Biochemist: The target is a DUF1659 domain-containing protein from Clostridium, possibly just one domain of it: MAQSKVYKSTLALDVLVGTDDKGKDVFKKQSFGKIRINADIEKVCEVGLNAAKLFNSAKVLKIDQSIITEE

The starting design is an 87-residue minibinder: SNERQRQLTTFMAGLNRAKAMIAALRKKLAALGKKGDKKGMAKTRAEIQRLQRIFQLNFMMYVATYFQDPNEAPAKVAALRKKLAKL

Folding the sequences together gives this model.
């Protein structure tokens, strides 16, 4: 049975940087550092949304990395 | 704690100042673009990039203080302060 376990989380912003040749929005991720896997999501949201105001358009991301194992 | 609340308040005030400064510089950049002042535009872009880097480093220090292991956070903050001092 396969298992998935998050071992690392980071706080990032997905920032609008322009449009491609077809007019679709292009976003780039900016990482701001590791956070505890069980960080208070309400506080992460508050801090991230305020930082996102430095950019024209940005989304707050919690990026998780997982280890995949059998059993 | 009162210290973490003071840090949060200080951090949010700094973000608002940076937002206002960057917004003003973006208006200046647009005006310089209309005049074709390429040297002024390059200088203004560099200033925006520097301000953005300053606030990225402060945000990373805040993230370390609030969201990382308190035993590891002081060393990370110290390293980030050294980078900030070079800007």
């Amino acid at each position: 049975m396969a298992q998935s376990k998050v071992y690392k989380s980071t706080l990032a912003l997905d920032v609008l940087v322009g449009t491609d040749d077809k007019g679709k929005d292009v976003f780039k991720k900016q990482s701001f550092g590791k956070i505890r896997i069980n960080a208070d999501i309400e506080k992460v949201c508050e801090v991230g949304l305020n930082a996102a105001k430095l950019f024209n358009s940005a989304k707050v991301l919690k990026i998780d990395q997982s280890i995949i194992t059998e059993e | 704690s009162n210290e973490r609340q003071r840090q949060l308040t200080t951090f949010m005030a700094g973000l608002n100042r940076a937002k206002a400064m960057i917004a003003a510089l973006r208006k200046k950049l647009a005006a310089l673009g209309k005049k074709g002042d390429k040297k002024g535009m390059a200088k203004t872009r560099a200033e925006i990039q520097r301000l953005q880097r300053i606030f990225q480093l402060n945000f990373m220090m805040y993230v370390a203080t609030y969201f990382q292991d308190p035993n590891e956070a002081p060393a990370k903050v110290a390293a980030l302060r050294k980078k900030l001092a070079k800007l």

Where does it sit?

Structural biologist: Its first two helices lie against a largely hydrophobic target surface, including helical Val47, Ala51 and Leu54 and strand residue Phe32, with Lys34, Ile35 and Arg36 alongside. All structures and binding outcomes here are computed, and none is measured.

Biochemist: In the binder, p.Gln68Glu would impair recognition of the target. True?

Structural biologist: Not true; predicted recognition stays steady. This loop residue loses its hydrogen bond to target Lys34's backbone, but still touches that lysine and bonds through its own backbone to target Arg36. The start remains the incumbent.

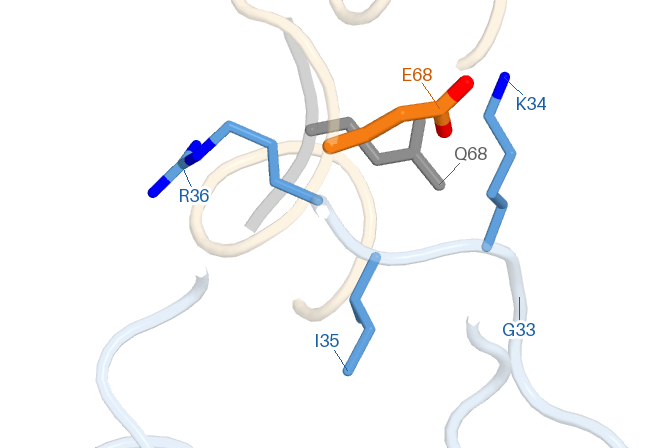
The p.Gln68Glu site, with the old side chain gray, the new one orange, and target Gly33, Lys34, Ile35 and Arg36 blue. Throughout, dashed lines are the polar contacts of just the one model drawn; the text counts only contacts that most of the models share.

Biochemist: How would p.Phe59Tyr change the interaction?

Structural biologist: It is predicted to weaken it. Phe59, on binder helix 2, contacts target Leu11, Phe32, Val47 and Ala51. The variant cannot be placed reliably; perhaps a hydroxyl suits those nonpolar surroundings poorly.

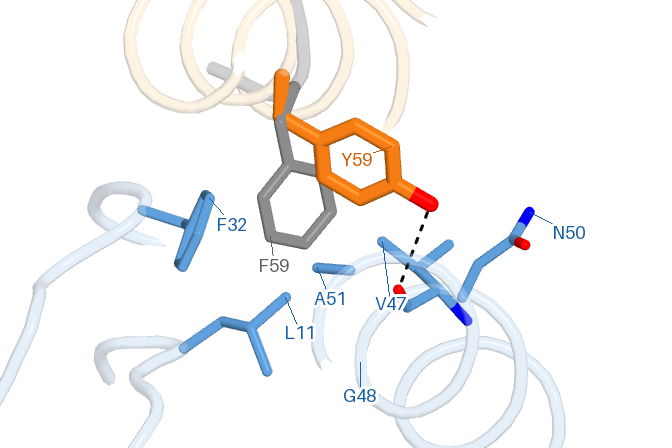
The p.Phe59Tyr site with target Leu11, Phe32, Val47 and Ala51.

Biochemist: Is it correct that p.Lys19Phe outperforms the incumbent?

Structural biologist: No; predicted performance is on par. From helix 1, either side chain rests against target Lys53 and Leu54, so the ring finds no new partner.

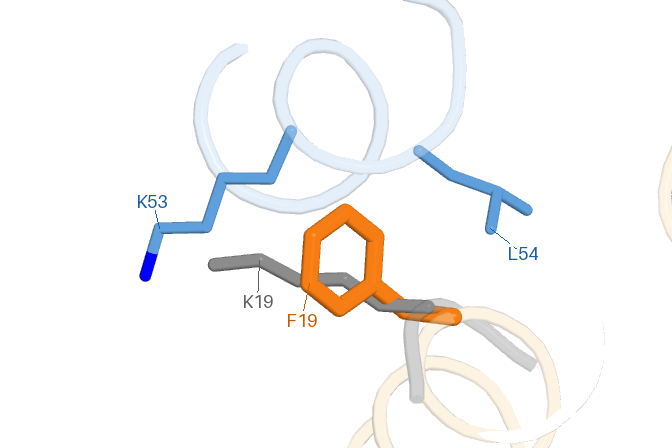
The p.Lys19Phe site with target Lys53 and Leu54.

Biochemist: Recognition would suffer with p.Phe67Val. True?

Structural biologist: True, as modelled. Phe67, ending helix 2, nestles among target Ile35, Lys43, Val44 and Val47. Valine may be too short to span them, though this variant's placement is uncertain.

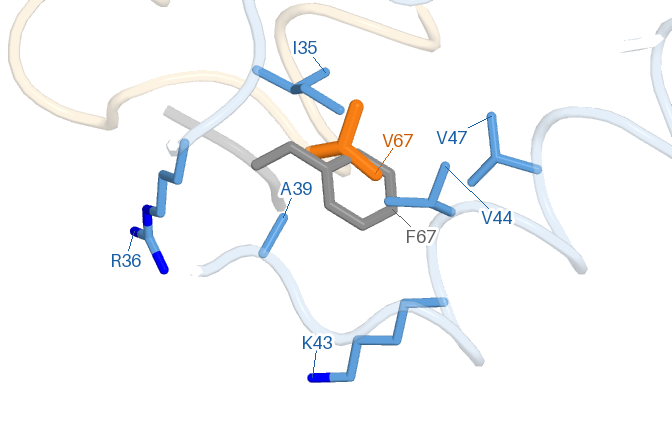
The p.Phe67Val site with target Ile35, Lys43, Val44 and Val47.

Biochemist: What would p.Thr9Ala do to the interaction?

Structural biologist: It is expected to change little. Neither residue makes a lasting target contact from helix 1. Elsewhere, binder Phe67 gains target Ala39, while binder Leu15 loses target Leu54.

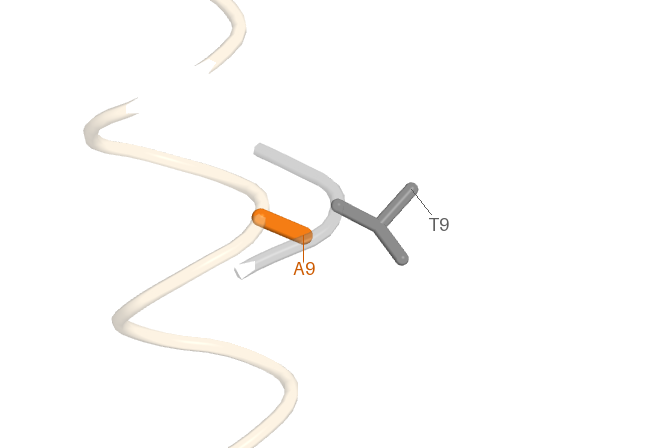
The p.Thr9Ala site, with the old binder laid onto the new pose.

Biochemist: Does the p.Gln56Met variant outperform the incumbent?

Structural biologist: No; they are predicted to be level. On helix 2, methionine keeps target Phe32 and adds target Phe55, while binder Gln52 gains a hydrogen bond to target Leu54's backbone. These additions bring no evident benefit.

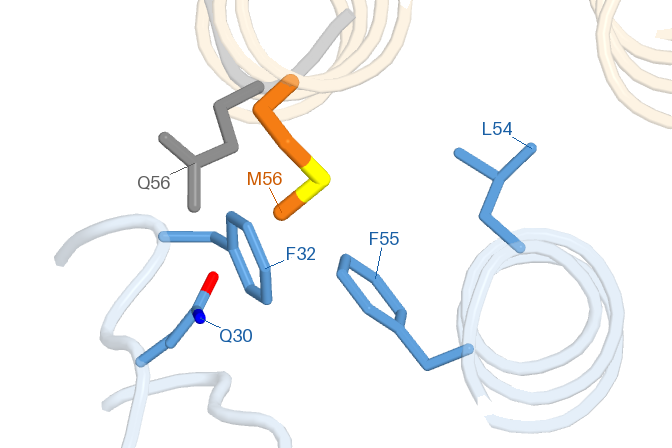
The p.Gln56Met site with target Gln30, Phe32, Leu54 and Phe55.

Biochemist: Is it true that p.Lys19Tyr would impair recognition?

Structural biologist: No; computed recognition holds steady. Tyrosine keeps lysine's contact with target Leu54 but drops target Lys53. The starting design is still the incumbent.

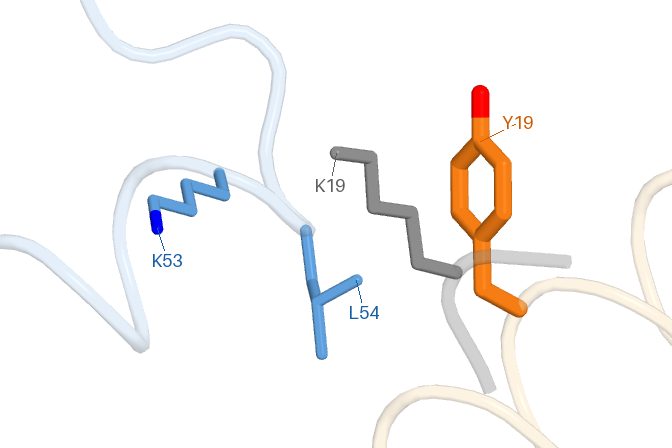
The p.Lys19Tyr site with target Lys53 and Leu54.

Biochemist: How would p.Phe59Thr change the interaction?

Structural biologist: It is predicted to strengthen it, making this variant the incumbent. Of the ring's target partners, threonine keeps only Phe32. However, binder Ile22 now meets target Leu54, and binder Gln52 bonds to that leucine's backbone and touches target Phe55. A smaller side chain may let the helices settle more favorably.

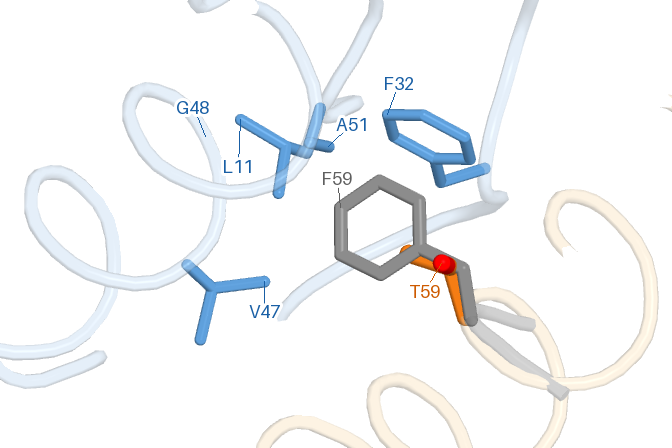
The p.Phe59Thr site with target Leu11, Phe32, Val47 and Ala51.

Biochemist: Is it correct that p.Gln68Phe outperforms this incumbent?

Structural biologist: No; it is predicted to underperform by a wide margin. Glutamine lies against target Lys34 and hydrogen-bonds to its backbone. A phenyl ring cannot make that bond and may crowd the loop, but no dependable arrangement emerges to confirm this.

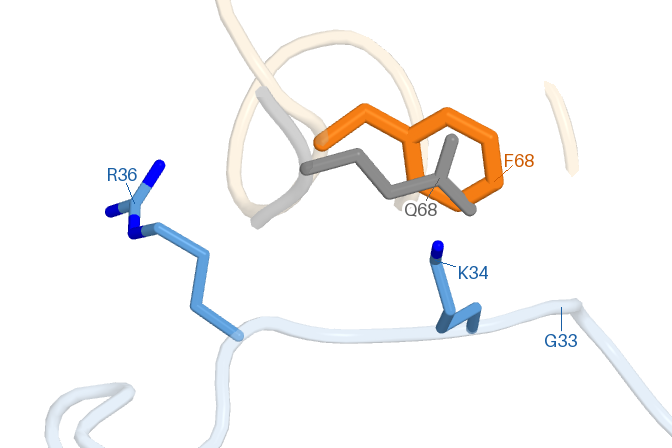
The p.Gln68Phe site with target Gly33, Lys34 and Arg36.

Biochemist: With p.Thr59Val, recognition would be impaired. True?

Structural biologist: Not true; modelled recognition is about equal, so threonine stays. Valine keeps target Phe32 and adds target Ala51. The two side chains have similar shapes, suggesting that compactness matters more than the hydroxyl.

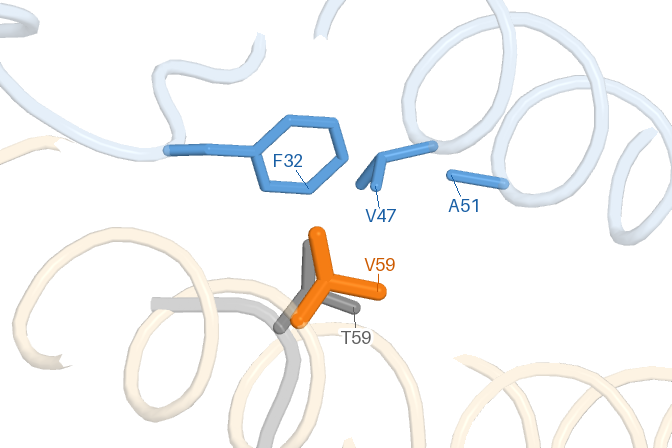
The p.Thr59Val site with target Phe32, Val47 and Ala51.

Biochemist: How would p.Lys19Ile affect the interaction?

Structural biologist: Predicted binding strengthens, and the replacement is carried forward. In the incumbent, lysine hydrogen-bonds to target Asn50 and touches target Leu54. Isoleucine instead leans on target Lys53, while binder Leu8 gains target Lys43. Since neither aromatic replacement helps in the starting design, branched shape may matter more than hydrophobicity alone.

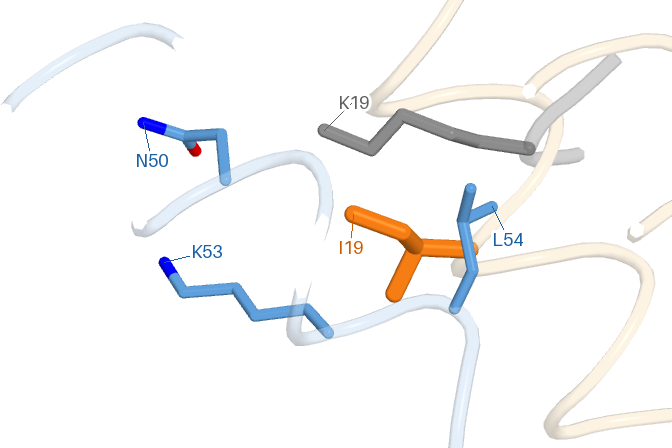
The p.Lys19Ile site with target Asn50, Lys53 and Leu54.

Biochemist: Does p.Phe67Ala beat the incumbent?

Structural biologist: No; its computed binding is far worse. Alanine preserves the backbone hydrogen bond with target Arg36 and contact with target Ile35, but loses the target helix's Lys43, Val44 and Val47. It probably leaves the ring's space unfilled.

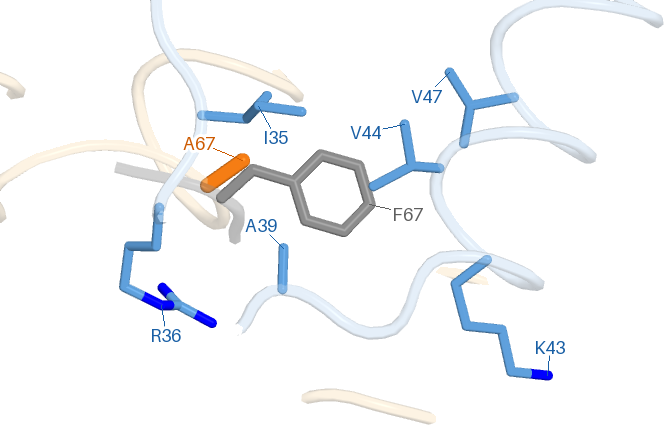
The p.Phe67Ala site with target Ile35, Arg36, Lys43, Val44 and Val47.

Biochemist: The replacement p.Tyr66Pro would impair recognition. True?

Structural biologist: True, and severely, in the prediction. The backbone bond to target Arg36 survives, but binder Leu8 loses target Lys43, and binder Met12 loses target Glu46 and Val47. Proline may distort helix 2 and thereby shift helix 1.

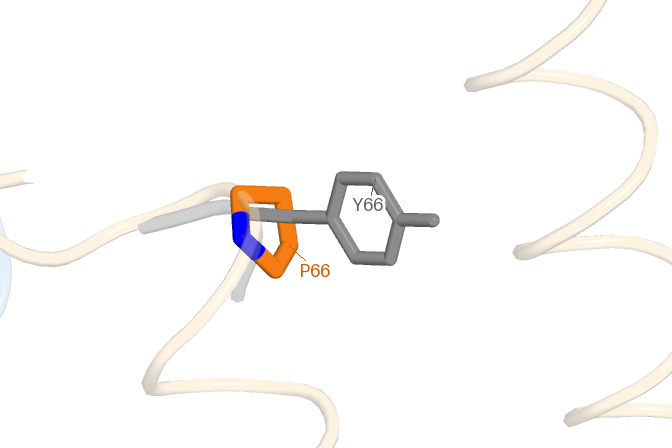
The p.Tyr66Pro site, with no target residue near enough to draw.

Biochemist: What would p.Met12Asn do to the interaction?

Structural biologist: It is expected to weaken it. Methionine reaches from helix 1 to target Glu46, Val47 and Asn50; asparagine holds none of them, probably being too short and polar. Binder Leu8 and Leu15 also lose target Lys43 and Ala51, respectively.

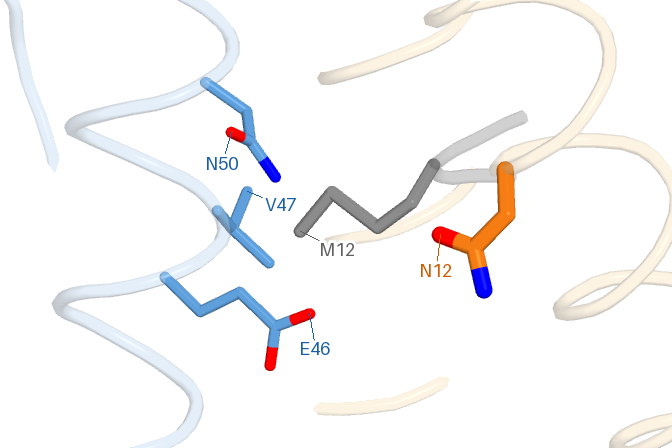
The p.Met12Asn site with target Glu46, Val47 and Asn50.

Biochemist: Is it correct that p.Phe67His outperforms the incumbent?

Structural biologist: No; it is predicted to underperform. Histidine retains target Ile35, Val44 and the Arg36 backbone bond, but loses target Lys43 and Val47. Binder Leu8 also leaves that lysine. A smaller, more polar ring seems a poor substitute.

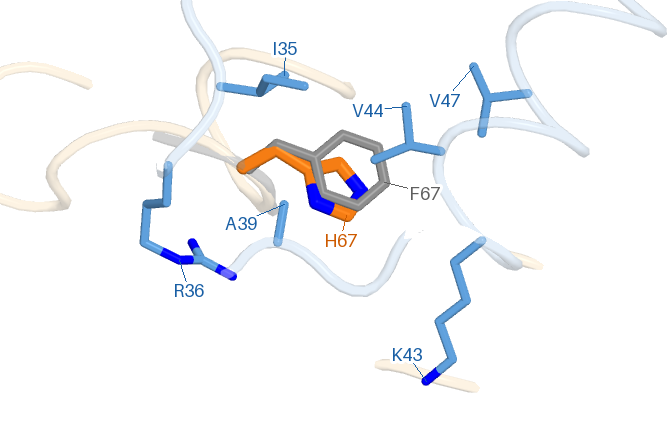
The p.Phe67His site with target Ile35, Arg36, Lys43, Val44 and Val47.

Biochemist: Recognition would suffer with p.Gln68Gly. True?

Structural biologist: Not true; predicted recognition improves, and this variant becomes the incumbent. Glycine gives up target Lys34 but keeps its backbone hydrogen bond to target Arg36, and binder Phe67's backbone gains a further bond to that arginine. Glycine's flexibility may help the backbone turn toward it.

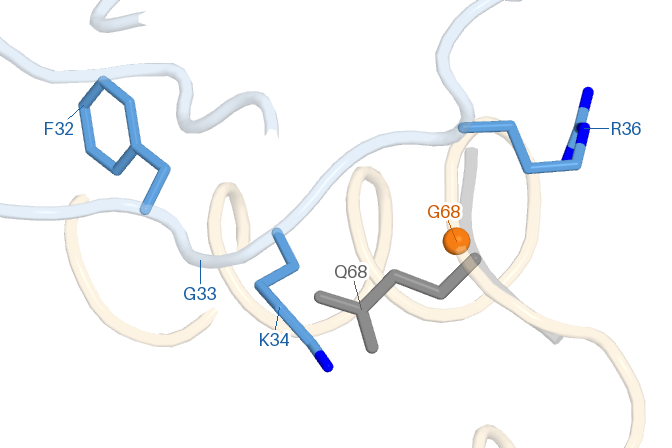
The p.Gln68Gly site with target Phe32, Gly33, Lys34 and Arg36.

Biochemist: How would p.Gln52Asp change the interaction?

Structural biologist: It would greatly weaken it, as modelled. From helix 2, glutamine bonds to target Leu54's backbone and lies against target Leu54 and Phe55. Aspartate holds neither, plausibly because its shorter, charged side chain cannot donate that bond. Binder Ile22, Arg26 and Gln56 also lose target Leu54, Asn56 and Gln30, respectively. New contacts, including a salt bridge from binder Glu72 to target Lys34, apparently cannot compensate.

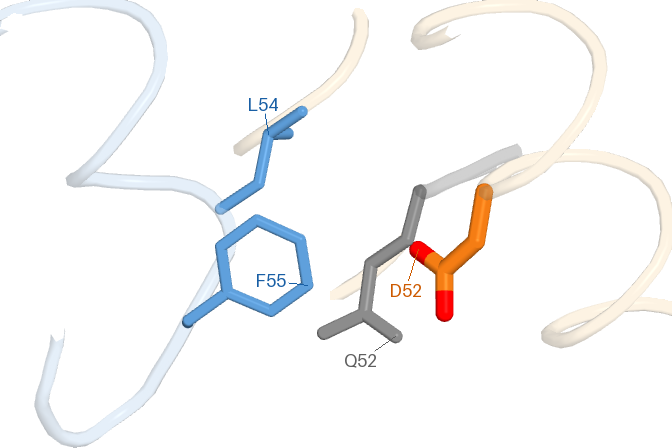
The p.Gln52Asp site with target Leu54 and Phe55.

Biochemist: Does p.Arg50Lys outperform the incumbent?

Structural biologist: No; predicted performance is on par, so arginine stays. This helix 2 position keeps its positive charge, and neither residue consistently reaches the target.

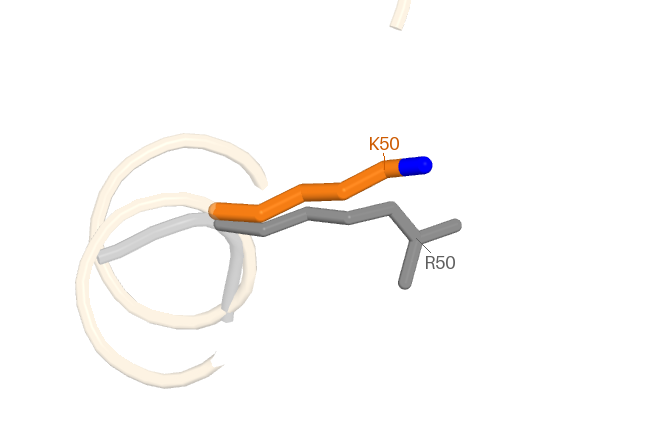
The p.Arg50Lys site, with no target residue near enough to draw.

Biochemist: With p.Gln56Val, recognition would be impaired. True?

Structural biologist: Not true; computed recognition improves, and valine is kept. It trades glutamine's hydrogen bond to target Gln30 for packing against target Gln30, Phe32 and Phe55. Methionine reaches both rings in the starting design without benefit, so valine's compact shape or the intervening replacements may make the difference.

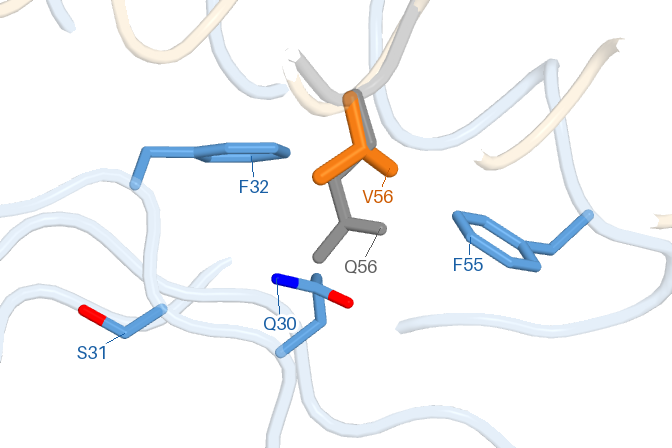
The p.Gln56Val site with target Gln30, Ser31, Phe32 and Phe55.

Biochemist: Which design ranks best overall?

Structural biologist: The one combining p.Lys19Ile, p.Gln56Val, p.Phe59Thr and p.Gln68Gly. It has a confidently modelled interface and is predicted to bind far better than the start: SNERQRQLTTFMAGLNRAIAMIAALRKKLAALGKKGDKKGMAKTRAEIQRLQRIFVLNTMMYVATYFGDPNEAPAKVAALRKKLAKL

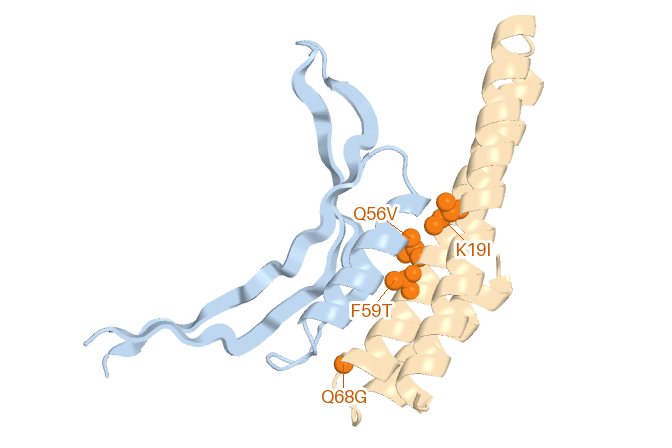
The final complex, with the target pale blue, the binder pale orange and side chains differing from the start as orange spheres.

Biochemist: What does this target want from a binder?

Structural biologist: The predictions favor keeping three binder anchors: Phe67's large nonpolar ring between target Ile35 and the target helix, Met12's long side chain across target Val47, and Gln52's hydrogen bond to target Leu54's backbone. Around these, they favor compact, branched binder residues: isoleucine at 19 against target Lys53, and valine at 56 with threonine or valine at 59 against target Phe32. Glycine is preferred at binder position 68, where the backbone meets target Arg36.

In the binder, they argue against aromatic rings at 59, phenylalanine at 68, proline at 66, smaller or more polar residues at 67, asparagine at 12 and aspartate at 52.